A phenylalanine on one strand of the bacterial protein ApaG sits at the heart of the site studied here, where two helices of a 65-residue minibinder meet it. All structures and binding outcomes below are computed, and none has been measured.

Target sequence: MSDCTTRGVRIQVAPAFHPERSDPGRQQWFFSYTVTVSNVGAAPVRLVSRHWIITDGSGHVEHVRGPGVVGEQPRLEPGASFEYTSFCHLPTPFGGMHGSYGMVRDDGERFDAQIDPFVLEDPSQVN

Starting binder sequence: RSEERYNEFVDQVLEALRRFEENGKADDEMRDLYRQIKEAKEAGDRERVNEAIDRLFDKYGRELA

Backbone model:
Amino acid sequence: MSDCTTRGVRIQVAPAFHPERSDPGRQQWFFSYTVTVSNVGAAPVRLVSRHWIITDGSGHVEHVRGPGVVGEQPRLEPGASFEYTSFCHLPTPFGGMHGSYGMVRDDGERFDAQIDPFVLEDPSQVN
Amino acid sequence: RSEERYNEFVDQVLEALRRFEENGKADDEMRDLYRQIKEAKEAGDRERVNEAIDRLFDKYGRELA
Repeated sequence: MSDCTTRGVRIQVAPAFHPERSDPGRQQWFFSYTVTVSNVGAAPVRLVSRHWIITDGSGHVEHVRGPGVVGEQPRLEPGASFEYTSFCHLPTPFGGMHGSYGMVRDDGERFDAQIDPFVLEDPSQVN
Repeated sequence: RSEERYNEFVDQVLEALRRFEENGKADDEMRDLYRQIKEAKEAGDRERVNEAIDRLFDKYGRELA
């Protein structure tokens, strides 16, 4: 679980492991993560870009950057939320993710809403 | 139940693809994979669902991250 607020934008992440989509014999562990983006501030914002930093259990780091999320750049009025689920796989049974969403206000001000680190893990591999 | 979690997962994949299409971000191959996954799920053919999802993530894994 991850939960972080940056300048009135709250980012909550709930990861899940999918054993039925994973194949340890082929070094594939599949995860989903459901993200809730909430505007708890007083002014509208628009999510325009994403940056994920993904670390696997061997210490390899991958960066994923792109416009929006799931093909959208949602605009959030105060009190509004946007929820989506995305996916990744790792070559290891353990890893982590963190990153940021690029946000824009109506006056053109830009800032990054932080995504606090969360763990991706196959619970069957925990000591 | 694990069957319910699997169906929920497939629905989440389909929803993500639907959002790409609604926002004009899906190409022809993504639309074809959406159709294949949806048809296989409706037919109860988990093997065909998994094969189509594998192809989806092989090509669009970064977009779906």

That phenylalanine, target F87, touches binder F9, Q12 and V13 in helix 1, and F57 and the backbone of L64 in helix 3. Both helices also reach target R21. The far end of helix 1 lies along the target's V70–E72 loop, and the binder's C-terminus meets target R50 and V64. Each step alters the parent, the best design up to that point.

## Step 1: F57V and A65L

Binder F57 rests against target F30 and F87, while the terminal A65 touches target V64 and hydrogen-bonds through its backbone to R50. With both replaced, predicted affinity decreases sharply. The variant cannot be placed reliably on the target, and this step cannot separate the two changes.

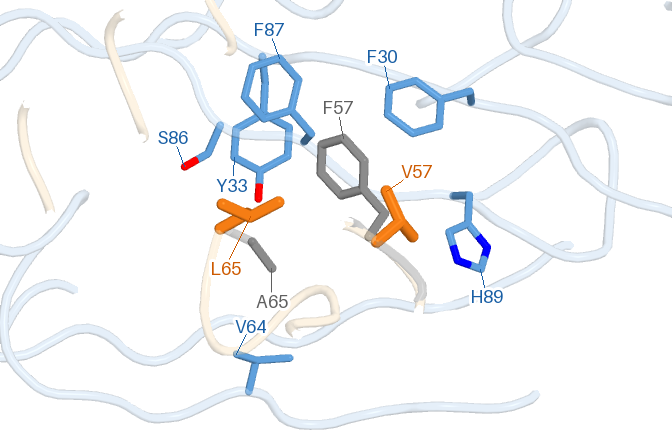
F57V and A65L overlaid on the parent's pose near target F30, V64 and F87, with old side chains gray, new ones orange and target residues blue. Throughout, dashed lines are the polar contacts of just the one model drawn; only those that persist from model to model count as bonds in the text.

## Step 2: N23S and F57Y

Binder N23, in helix 1, lies against target G71 and E72, and F57 against target F30 and F87. The pair brings a large decrease in predicted affinity. S23 hydrogen-bonds to the target's G71 backbone but leaves E72. Y57 keeps target F87, exchanges F30 for C88 and H89, and hydrogen-bonds to the H89 backbone. Binder Q12, K25 and R62 also lose contacts, suggesting that the new bonds come at the expense of packing.

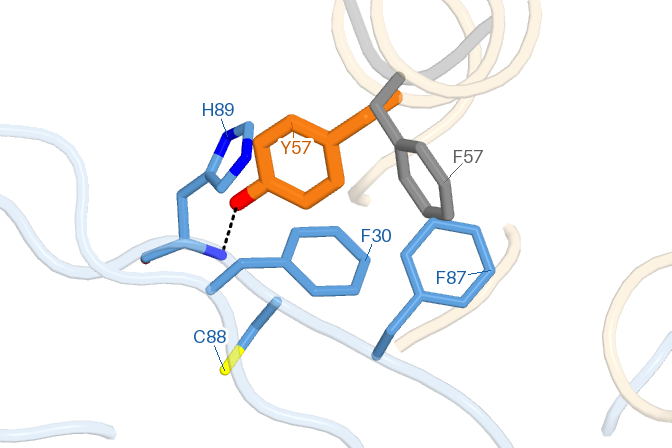
F57Y with target F30, F87, C88 and H89.

## Step 3: N23E and N50F

Binder N23 contacts target G71 and E72, whereas N50, in helix 3, only grazes target R21. Predicted affinity decreases steeply, and no dependable binding mode emerges. Repulsion between E23 and target E72 is plausible, but so is a poor fit for the bulky F50.

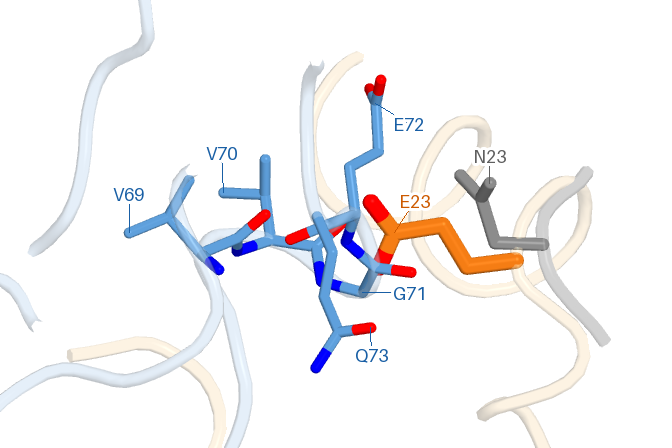
N23E overlaid on the parent's pose beside target V69 to Q73.

## Step 4: A65D

An acidic side chain replaces the terminal methyl group beside target V64, at a residue whose backbone bonds to target R50. The decrease in predicted affinity is large, and the binder's placement becomes uncertain. Aspartate probably pays a desolvation cost in these nonpolar surroundings, despite the nearby arginine.

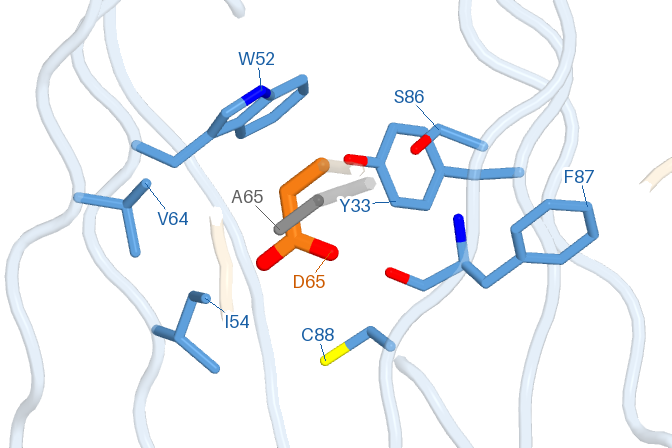
A65D with target Y33, W52, I54 and V64.

## Step 5: I53L

Binder I53, in helix 3, leans on target R21. With leucine, predicted affinity increases, and the variant becomes the parent. L53 keeps the R21 contact, and binder S2 now reaches target E20. Moving the branch point one carbon outward may fit the aliphatic stem of the arginine better, though the contacts do not establish this.

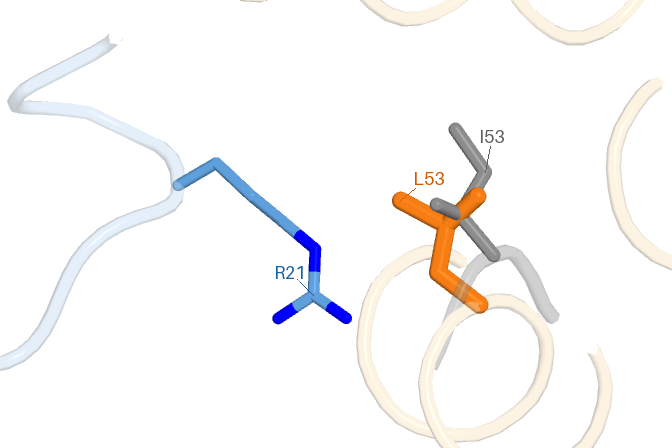
I53L beside target R21.

## Step 6: A65V

Valine enlarges the binder's terminal alanine, which contacts target V64 and R50. Predicted affinity is essentially unchanged, so the parent stays. V65 retains both contacts and adds target W52, while binder S2 leaves target E20. The position appears to accept a modest nonpolar side chain far more readily than an acidic one.

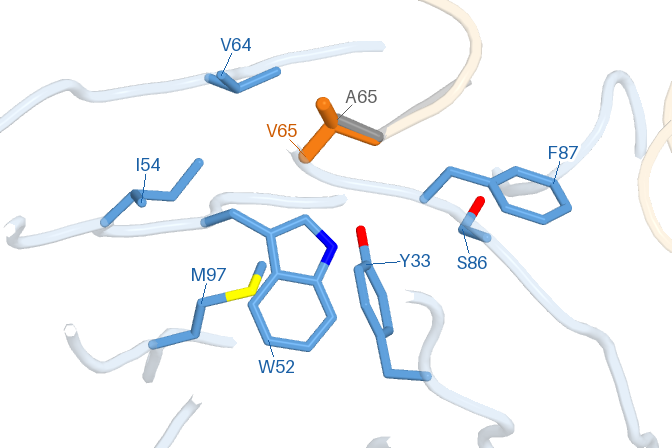
A65V with target Y33, W52, I54 and V64.

## Step 7: F57I

The binder ring that contacts target F30 and F87 gives way to a branched aliphatic group. Predicted affinity decreases markedly. I57 still touches both phenylalanines, and some contacts appear elsewhere, but binder S2 and Y6 lose target E20, and F9 loses target R21. The smaller side chain may make the binder settle differently, loosening the start of helix 1.

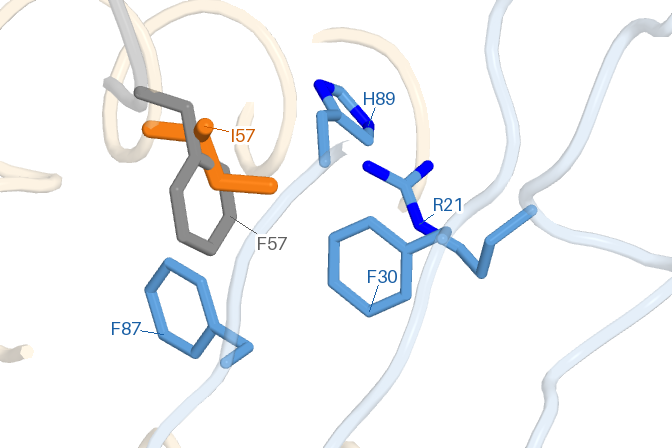
F57I with target R21, F30, F87 and H89.

## Step 8: F57V

Valine now replaces the same ring, beside target F30 and F87, with no accompanying change. A large decrease in predicted affinity follows, without a trustworthy model of the complex. Valine probably lacks the reach and flat face that suit these aromatic partners, which could also account for step 1.

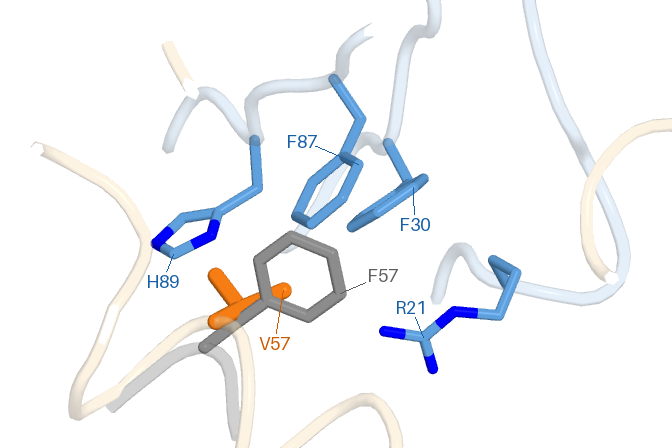
F57V with target R21, F30, F87 and H89.

## Step 9: L53F

Binder L53 lies against target R21. When it becomes phenylalanine, predicted affinity decreases. F53 still meets R21, while binder S2 loses target E20. Aromatic rings often stack well with arginine, but here a rigid ring seems to fit less well than leucine.

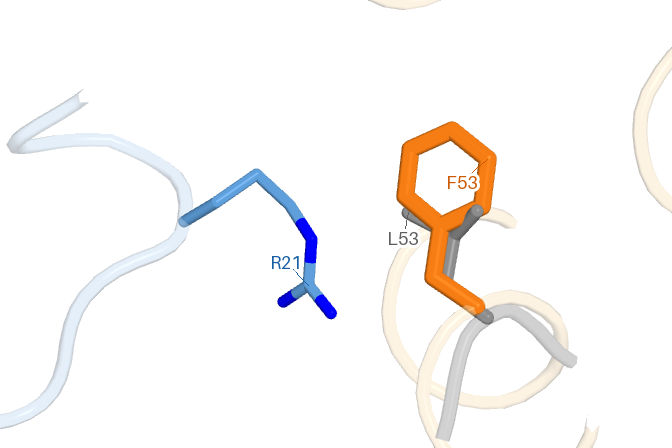
L53F beside target R21.

## Step 10: A16Y and R19Q

In binder helix 1, A16 sits at the edge of contact with target T85 and F87, and R19 touches target V70 and hydrogen-bonds to the E83 backbone. Predicted affinity decreases greatly, and the variant has no well-defined placement. Tyrosine may crowd the target strand, or glutamine may be too short to replace arginine; neither change is tested alone.

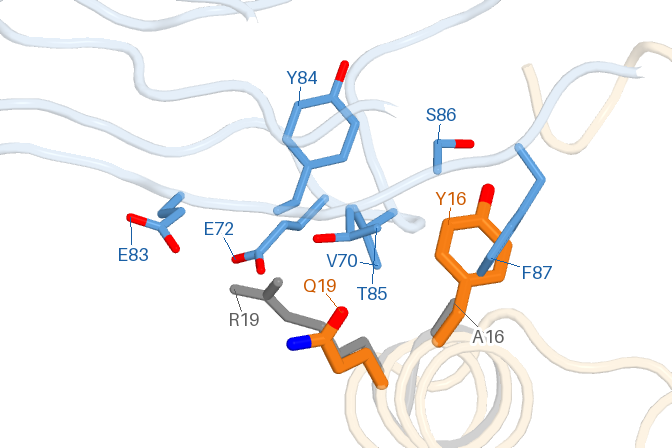
A16Y and R19Q with target V70, E72, E83, T85 and F87.

## Step 11: N23H

In the current parent, binder N23 lies against target G71 and E72 and hydrogen-bonds to E72 and the V70 backbone. Histidine leaves predicted affinity about level and is not kept. H23 loses the V70 bond but preserves the rest, so another hydrogen-bond donor appears adequate at this loop.

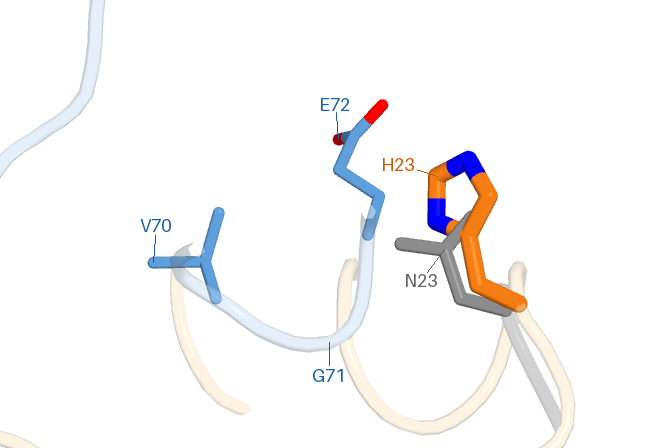
N23H with target V70, G71 and E72.

## Step 12: L53Y

Tyrosine takes the place of the binder leucine that contacts target R21. Predicted affinity decreases strongly. Y53 still touches R21, binder N23 gains a bond to the target's G71 backbone, and binder S2 loses target E20. These shifts do not explain the size of the decrease, although it agrees with step 9 in disfavoring a ring here.

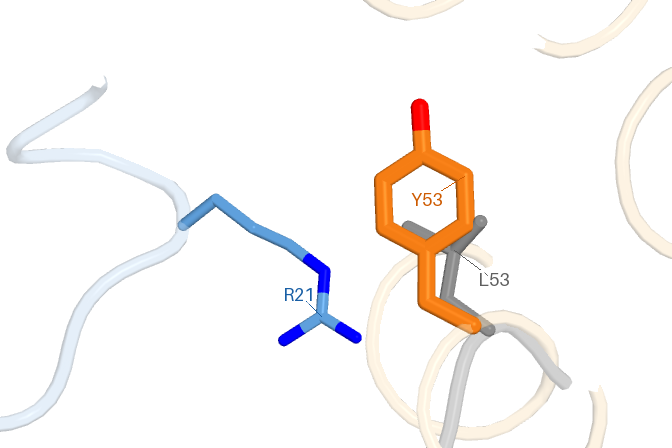
L53Y beside target R21.

## Step 13: E63L

Binder E63, near the end of helix 3, makes only marginal contact with target R50 in this parent. There is no appreciable change in predicted affinity, and the parent is retained. L63 hydrogen-bonds to R50 through its backbone, which suggests that the side chain matters little.

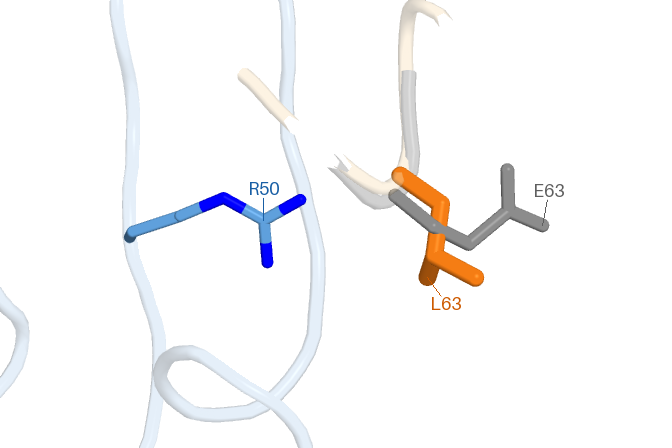
E63L beside target R50.

## Step 14: N50L

A nonpolar side chain replaces binder N50, which just brushes target R21. The result is a steep decrease in predicted affinity. L50 only skims target E20 and R21, and binder S2 loses E20, so the contacts offer little explanation. A small polar residue may suit this charged rim better, consistent with N50F in step 3.

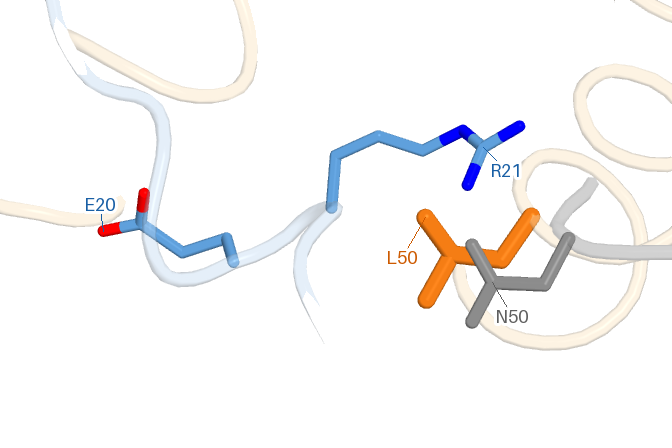
N50L with target E20 and R21.

## Step 15: F9Y and R62E

Binder F9 nestles among target H18, R21, F30 and F87. Binder R62, in helix 3, forms a salt bridge with target E62, hydrogen-bonds to the H63 backbone, touches V64 and uses its own backbone to bond with R50. Predicted affinity increases, and both changes pass into the parent.

Y9 keeps target H18, R21 and F87, but both it and binder F57 lose F30. Binder E62 keeps target R50 and V64, loses the salt bridge and H63 bond, and sits near the like charge of target E62. The contacts do not explain the gain, and neither change can be credited separately.

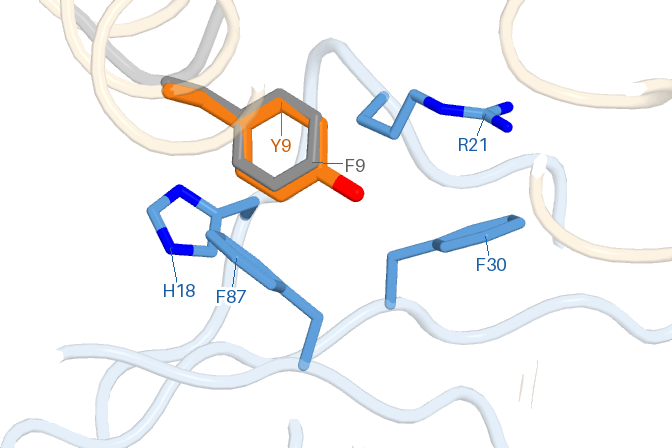
F9Y with target H18, R21, F30 and F87.

## Step 16: R5A and Q12L

In binder helix 1, R5 has no consistent partner on the target, while Q12 lies across target T85 and F87. Together the changes increase predicted affinity, and both are kept. A5 touches target E20, L12 retains T85 and F87, and binder R19 and N50 gain packing against target Y84 and R21, respectively. Leucine plausibly suits the threonine methyl and phenyl ring better than an amide does, but R5A may also contribute.

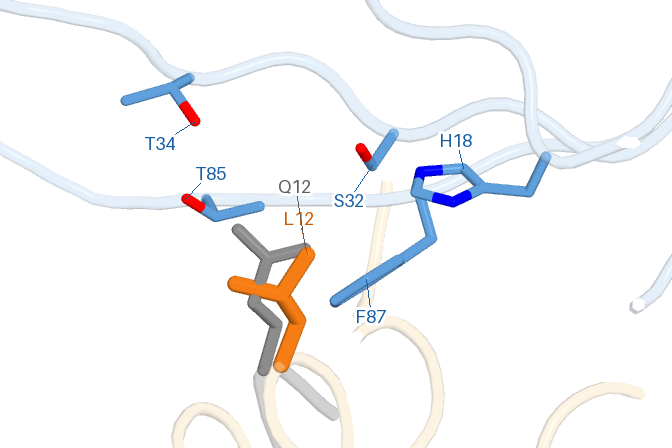
Q12L with target H18, S32, T34, T85 and F87.

## The resulting design

The best design comes from step 16 and carries R5A, F9Y, Q12L, I53L and R62E. Its predicted affinity is far above that of the starting binder, and its interface is modelled with confidence.

Final binder sequence: RSEEAYNEYVDLVLEALRRFEENGKADDEMRDLYRQIKEAKEAGDRERVNEALDRLFDKYGEELA

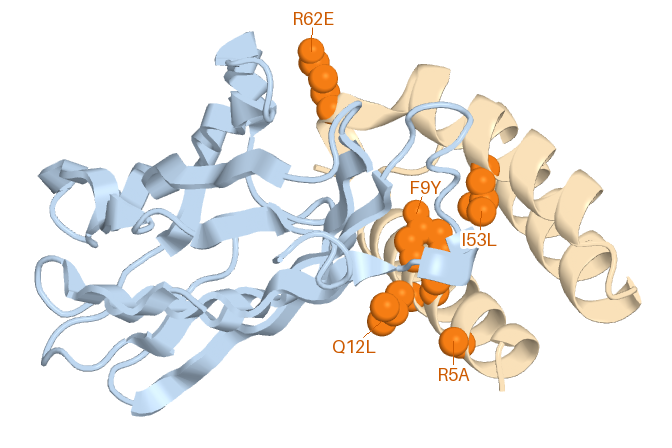
The final complex, with the target pale blue, the binder pale orange and side chains that differ from the start as orange spheres.

## What ApaG wants from a binder

The predictions favor a largely nonpolar cluster around target F87, formed by binder Y9, L12, V13 and F57, although Y9 and L12 are each tested only in a pair. Position 57 favors phenylalanine over smaller branched residues, and tyrosine fares poorly in its one paired test. Beside target R21, they favor leucine at binder position 53 and asparagine at 50, with D54 supplying a salt bridge.

Binder R19, F20 and N23 cover the target's V70–E72 loop, where asparagine or histidine serves at position 23. The binder's C-terminus holds target R50, S86 and F87 through backbone hydrogen bonds, tolerating leucine at position 63 and a small nonpolar residue at 65.

The computed outcomes argue against shrinking binder F57, or placing aromatic rings at 53, bulky nonpolar groups at 50 or aspartate at 65. An added hydrogen bond is no assurance of higher predicted affinity at this site, where side-chain shape appears to matter more.